Q: What is the target, and where does the binder sit?

A: It is a GIY-YIG domain-containing protein from Paenibacillaceae. The site spans helices, strands and loops, mixing aromatic side chains with charged ones. Every structure and binding outcome here is computed, and none is measured.

Q: The target sequence is: MHRKKELIDHWLALYEHNALHFPPRGTMLDNKSVIQKMERHVANQNYSDSIYILRLLSQHGAIPIYIGRSNSPVSRWKSHLDRLIKGKGLYERWHEILLDANGYLKEDLDLIVILDTELTIPAIPMFPCTVGSIEYQLVSLASDAYPNTLLNHEGNRR

The starting 87-residue minibinder is: MTLEEAKELVKKEGIKLVAEKFKEDVVIHDKDIEVVPNLTGDKDLALFDVNAYDPKTGKKRRSLLVRVNLETGDIEILPKSDDPDDD

A model of the two together, with the target as the first chain:
């Protein structure tokens, strides 16, 4: 549905300034660089929870490929990045899409990190702005708007 | 049941479910449960965003989406959408 894509795209545009860039395409994934950017982003901020959106950056625009929440986003992303490099289990698909055989990034990526204290507008009109509600909205919209690239577990999409 | 009855059930059962599944003591207050519109359109299903807190530190411990079937009283914690691990 065209409307669902418009809703998530417009909502994410509100937070473009929250985007933390990964190292360039064609370079090795440097976990420390990404994590240091996250640490600076959340440093000295008042928050109890967060939303994050991993995006694939291409000539066709920015595509959300993974959406989640955490009350400890730095710790959570340390785990995500470590498991992405190992490429096992459910992270096999992450590895296949994002890294080559040598661990080099196949795509340009960014990570939007939004603290709960920054959430003021829902993605779907009239929905609550709690972190759980926003995550539910975003996963639902993205699964319809970007079904072929979304990495989220399908059980949570329903 | 009514939506308000389901909210009370979620408060009570949410504490039990977190304690059993995660081996954690939590508190959930009325203000920590938010009704979320159900995008499936099924009027028998009520969806709640539930925030559970550590009673000793007051910090948020868990954030859960909980679904109640208003006809049967069945309650479930939905899988976390950002957990690609099988746990």
């Amino acid at each position: 549905m065209h409307r669902k894509k418009e809703l998530i795209d417009h909502w994410l545009a509100l937070y473009e300034h929250n985007a933390l860039h990964f190292p360039p395409r064609g370079t090795m994934l440097d976990n420390k660089s990404v994590i240091q950017k996250m640490e600076r982003h959340v440093a000295n901020q008042n928050y109890s929870d967060s939303i994050y959106i991993l995006r694939l950056l291409s000539q066709h625009g920015a595509i959300p490929i993974y959406i989640g929440r955490s009350n400890s986003p730095v710790s959570r992303w340390k785990s995500h990045l470590d498991r992405l490099i190992k490429g096992k289990g459910l992270y096999e698909r992450w590895h296949e899409i994002l890294l080559d055989a040598n661990g080099y990034l196949k795509e340009d990526l960014d990570l939007i990190v939004i603290l709960d204290t920054e959430l003021t507008i829902p993605a779907i009109p009239m929905f609550p702005c709690t972190v759980g509600s926003i995550e539910y909205q975003l996963v639902s919209l993205a699964s319809d708007a970007y079904p072929n690239t979304l990495l989220n577990h399908e059980g949570n999409r329903r | 049941m009514t939506l308000e009855e389901a909210k009370e059930l979620v408060k009570k059962e949410g504490i039990k479910l977190v304690a059993e599944k995660f081996k954690e003591d939590v508190v959930i207050h009325d203000k920590d449960i938010e009704v979320v519109p159900n995008l499936t359109g099924d009027k028998d299903l009520a969806l709640f965003d539930v925030n559970a807190y550590d009673p000793k530190t007051g910090k948020k411990r868990r954030s859960l989406l909980v679904r109640v079937n208003l006809e049967t009283g069945d309650i479930e914690i939905l899988p976390k959408s950002d957990d690609p691990d099988d746990d």

Binder Asp49 forms a salt bridge with target Arg69, and binder Asp82 with target Arg76. Does D49E/D82E do anything to binding?

A: Yes, it greatly weakens predicted binding, leaving no reliable pose. Both charges survive, so the extra length may spoil the fit at either position.

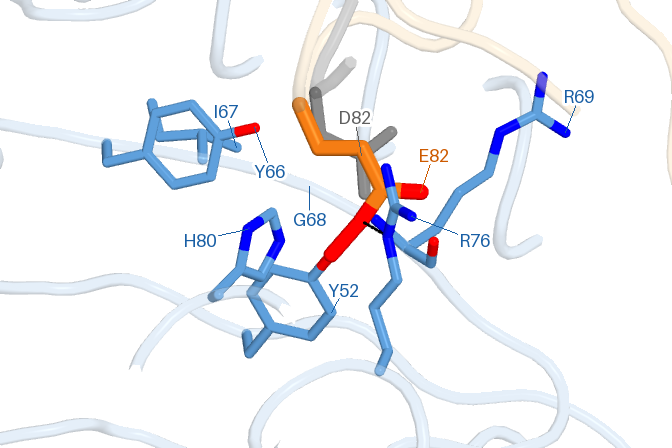
D82E near target Tyr52, Tyr66 and Arg76, with the old side chain gray, the new one orange and target residues blue. In every panel, a dashed line is a polar contact in that particular model; a bond that most other predictions lack is treated as absent in the text.

Q: Binder Lys60, in a loop, pairs with the target's Asp49. True or false: K60R/D82E would boost affinity.

A: False; predicted affinity falls steeply, and the binder's placement is uncertain. D82E is a shared suspect in both trials, but neither isolates it.

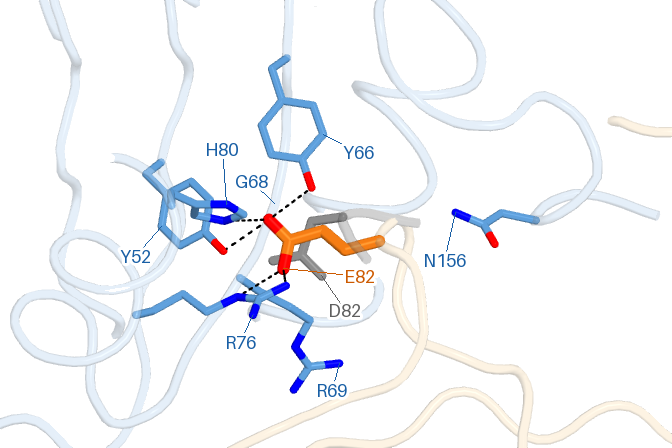
D82E beside target Tyr52, Arg69 and Arg76.

Q: Binder Ser81 hydrogen-bonds to target Glu135, binder Pro84 rests against target Leu90, and binder Leu78 has no lasting contact. Is binding lower or higher after D49Y/L78V/S81G/P84E?

A: Much lower in the prediction, with no dependable pose. Losing the aspartate's charge or the serine's hydroxyl could matter, but the four swaps cannot be separated.

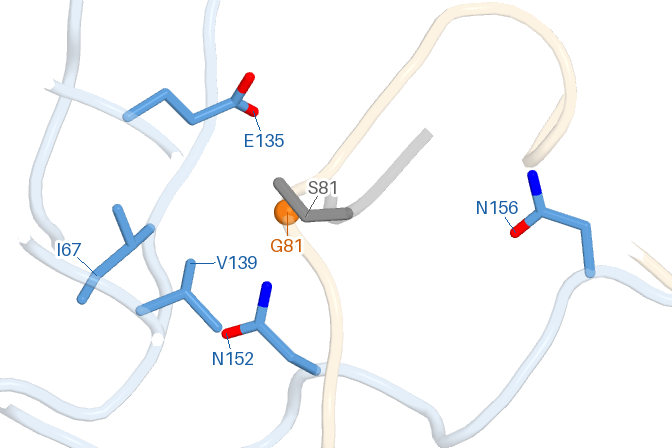
S81G near target Glu135, Asn152 and Asn156.

Q: K60F/D83Y replaces loop residues that form salt bridges with target Asp49 and Arg76. Does it affect binding?

A: Yes, modelled binding weakens sharply, and no convincing complex emerges. Aromatic rings probably cannot stand in for one or both charge pairs.

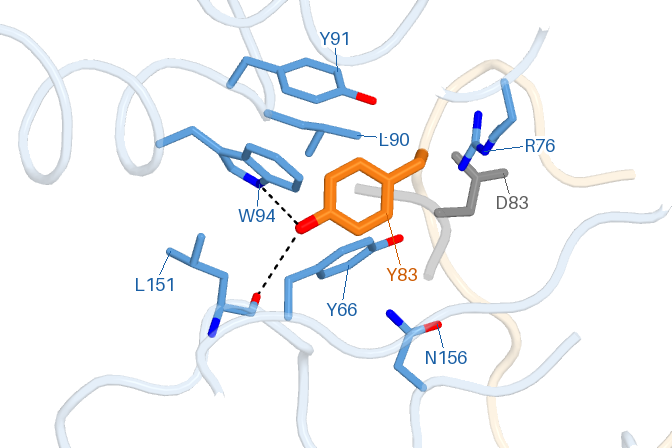
D83Y among target Arg76, Leu90 and Tyr91.

Q: Binder Asp49, on the second strand, hydrogen-bonds to target Thr130 besides pairing with Arg69. True or false: D49N alone would raise affinity.

A: False; computed affinity drops heavily, without a trustworthy pose. Asparagine is similar in size but neutral, which suggests the charge matters. The earlier swaps here also alter that carboxylate's position or remove it.

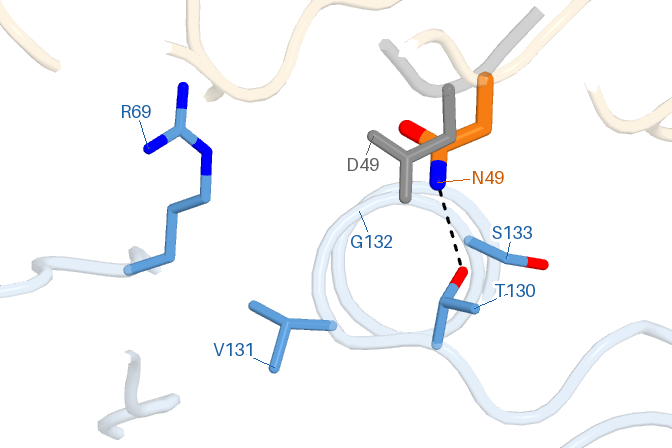
D49N beside target Arg69 and Thr130.

Q: Binder Leu65, on the third strand, lies against target Tyr136, while binder Pro79 grazes target Asn156. Is binding lower or higher after L65D/P79Y?

A: It is predicted to be far lower, with the pose unresolved. Burying a charge beside an aromatic ring may be costly, though losing proline's rigidity could contribute.

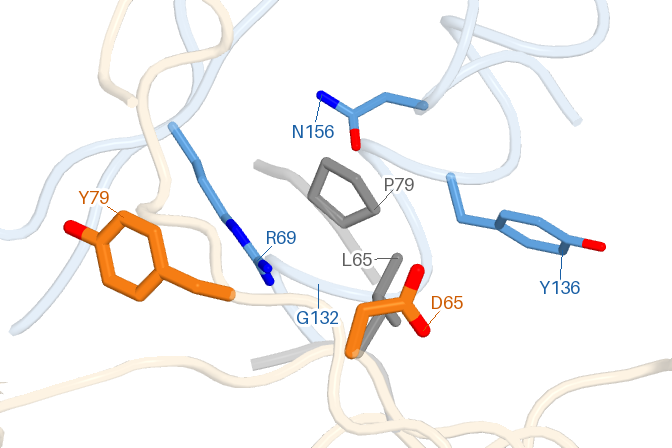
L65D/P79Y laid onto the earlier pose, near target Tyr136 and Asn156.

Q: Binder Glu34 touches target Pro128 and Thr130, and binder Leu39 nestles among target Ile124, Phe127 and Tyr136. Does E34F/L39M/D49L/P79M change binding?

A: Yes, expected binding is much weaker, and no pose is credible. Removing the binder's Asp49 charge again might suffice, so this says little about the other swaps.

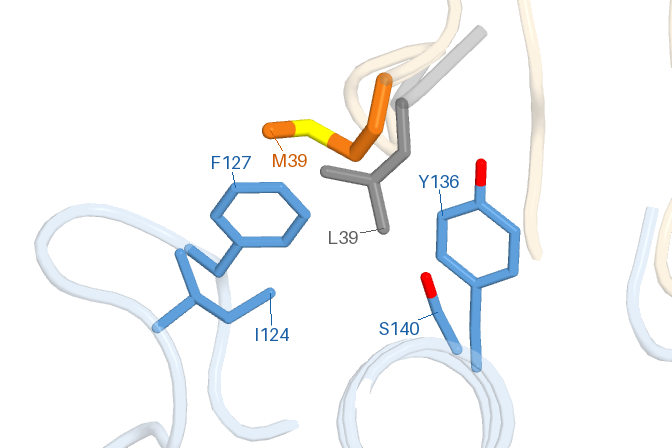
L39M laid onto the earlier pose, among target Ile124, Phe127 and Tyr136.

Q: Neither binder Asn51, on the second strand, nor Leu78, in a loop, holds a steady contact. True or false: N51L/L78M would boost affinity.

A: True, predicted affinity goes up, and this replaces the start as the best design so far. Leu51 meets target Thr130, and Met78 reaches target Tyr136. Added nonpolar contact probably helps, through either swap or both, even as binder Lys60 loses its salt bridge to target Asp49.

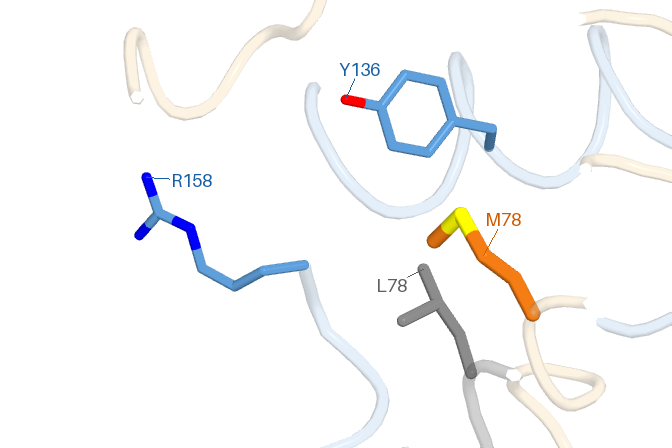
L78M near target Tyr136 and Arg158.

Q: In that design, binder Leu65 touches target Gly132 and Tyr136. Is binding lower or higher after L65I?

A: Higher, by prediction, so the swap is kept. Ile65 sits against target Ser133 and Tyr136. Isoleucine stays hydrophobic but branches nearer the backbone, which may suit both the strand and the facing helix.

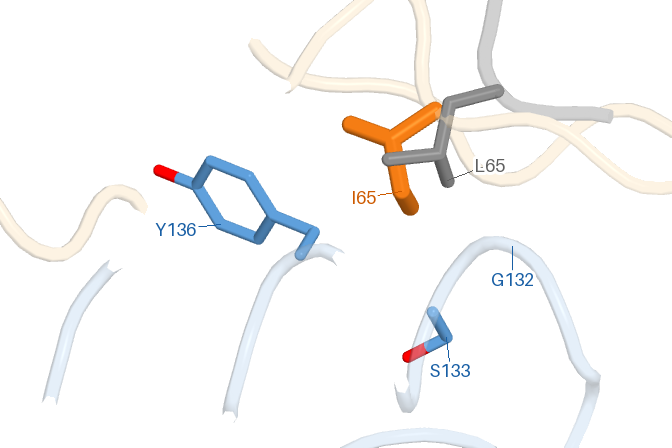
L65I against target Gly132, Ser133 and Tyr136.

Q: Binder Pro84, in the tail, now has no stable partner. Does P84E do anything to binding?

A: Yes, it greatly weakens modelled binding and is dropped. Glu84 finds no partner either, the pose shifts, and binder Ser63 loses its backbone hydrogen bond to target Arg69. Proline may have been restraining the tail in this setting.

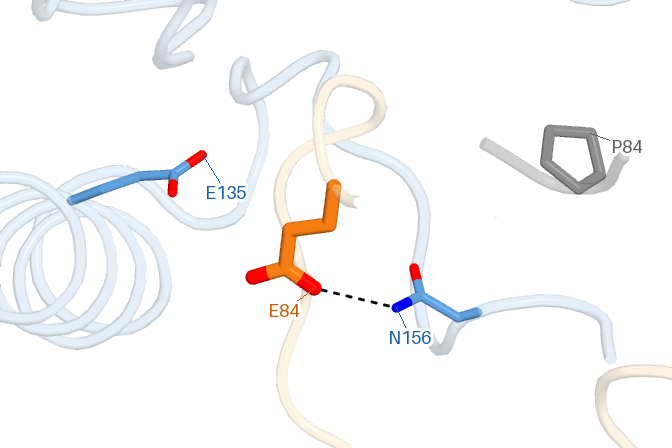
P84E near target Glu135 and Asn156, with the old binder laid onto the new pose.

Q: Binder Lys80 contacts target His153, Gly155 and Asn156, while binder Gly14 and Val35 make no regular contact. True or false: G14A/V35N/K80S/P84E would raise affinity.

A: True, computed affinity rises, and all four swaps carry forward. In a shifted pose, Glu84 hydrogen-bonds to target Tyr66 and Asn156 and leans on His153. Ser80 only brushes the target, Ala14 and Asn35 stay unengaged, and binder Asn38 and Leu39 gain hydrogen bonds to target Tyr136. Shortening residue 80 may open room for Glu84, explaining the contrast with P84E alone, but that swap is not isolated.

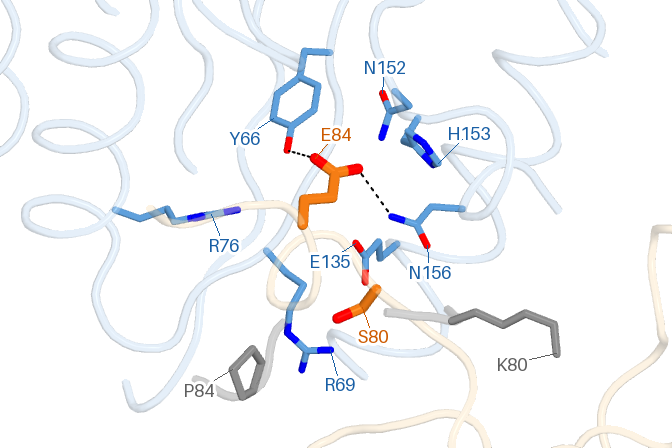
K80S/P84E near target Tyr66, His153 and Asn156, with the old binder laid onto the new pose.

Q: Binder Leu47, on the second strand, presses on target Tyr136, and binder Lys60 now just skims target Ser48 and Asp116. Is binding lower or higher after L47I/K60V?

A: Neither; predicted binding is essentially the same, and the swaps are not kept. Ile47 preserves the Tyr136 contact and Val60 skims Ser48, so the lysine seems dispensable in this pose.

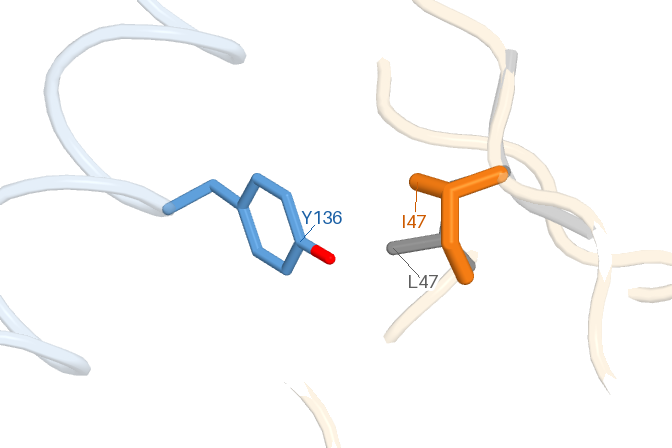
L47I beside target Tyr136.

Q: Binder Ser63, on the third strand, hydrogen-bonds to the backbone of target Val131 and Gly132, and through its own backbone to Arg69. Does K60S/S63D affect binding?

A: Yes, it weakens predicted binding greatly. Asp63 keeps those bonds and adds one to target Thr130, so its contacts don't explain the fall. Ser60 has no steady partner, and binder Asn38, Arg62 and Asp87 lose hydrogen bonds, but they also do so in the preceding neutral trial. Stripping water from aspartate is one possible cost.

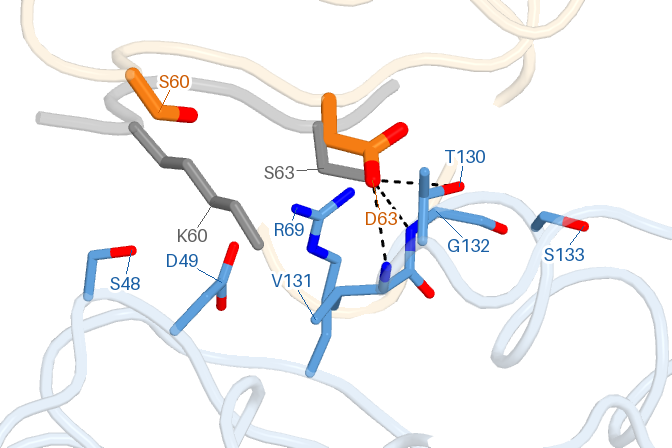
K60S/S63D near target Ser48, Arg69, Thr130 and Val131.

Q: Binder Leu39 fits among target Ile124, Phe127, Tyr136 and Ser140. Binder Glu34 and Leu64 make only glancing contacts, and Arg67 none that lasts. True or false: E34D/L39F/L64E/R67P would boost affinity.

A: False; expected affinity goes far down, despite a salt bridge from Glu64 to target Arg69. Phe39 loses the packing against Tyr136 and Ser140, while Asp34 and Pro67 lack partners. The ring may fit poorly, or proline may disrupt the third strand.

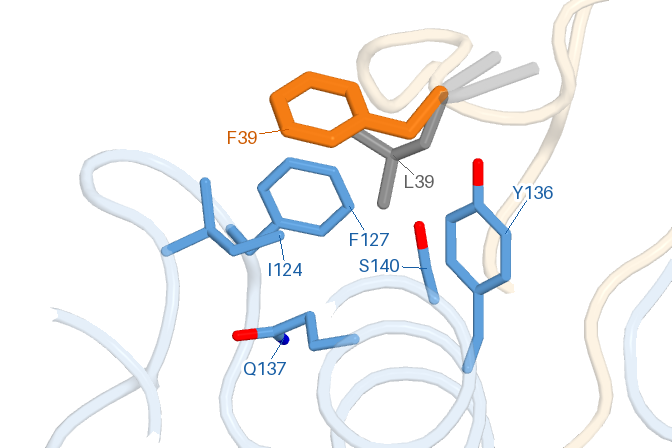
L39F among target Ile124, Phe127, Tyr136 and Ser140.

Q: Binder Ser63 holds the bonds already described, and binder Asp86 has a backbone hydrogen bond to target Arg83. Is binding lower or higher after S63N/D86A?

A: Lower, in the prediction. Asn63 adds a bond to target Thr130, but binder residues 86 and 87 lose their backbone bonds to Arg83. A looser tail or crowding at position 63 could be responsible.

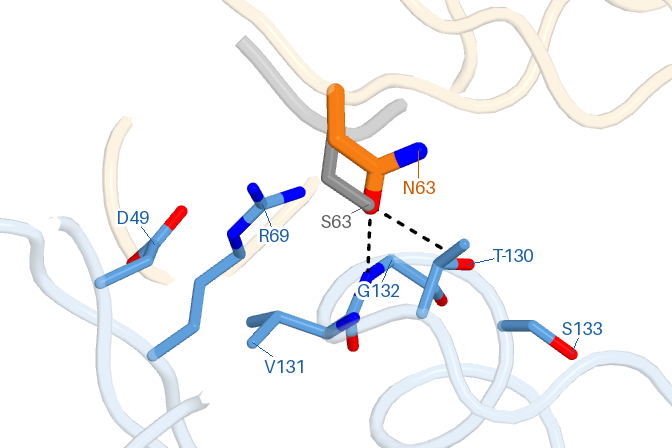
S63N near target Arg69, Thr130 and Gly132.

Q: Which design is best overall?

A: The one carrying G14A/V35N/N51L/L65I/L78M/K80S/P84E, predicted to bind far better than the start: MTLEEAKELVKKEAIKLVAEKFKEDVVIHDKDIENVPNLTGDKDLALFDVLAYDPKTGKKRRSLIVRVNLETGDIEIMPSSDDEDDD

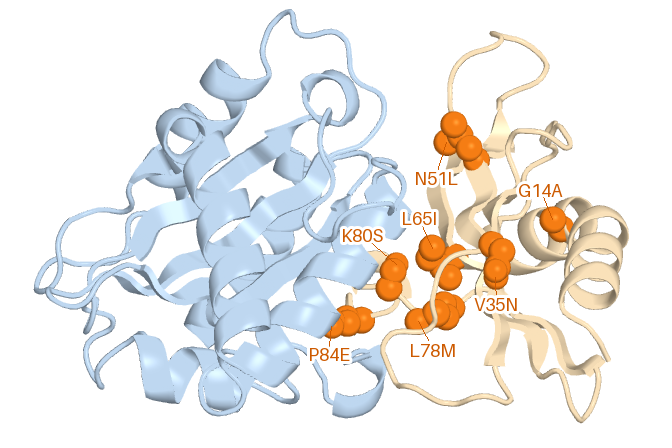
The final complex, with the target pale blue, the binder pale orange and side chains that differ from the start as orange spheres.

Q: What does this target want from a binder?

A: The predictions favor nonpolar, nonaromatic side chains around target Phe127, Ser133 and Tyr136, supplied by binder Val36, Pro37, Leu39, Leu47, Ile65 and Met78. Beside that patch, they favor aspartate at binder position 49, against target Thr130, and a small serine at 63, against the target backbone.

They also favor a polar, acidic tail: binder Ser81 bonds to target Glu135, Asp82 to Arg69, Glu84 to Tyr66 and Asn156, and Asp87 to Arg83.

The clearest things to avoid are neutralizing binder Asp49 and introducing Glu84 without its accompanying swaps. Combined swaps also cast doubt on larger residues at binder positions 63 and 82, a charge at 65, a ring at 39 and proline within the third strand.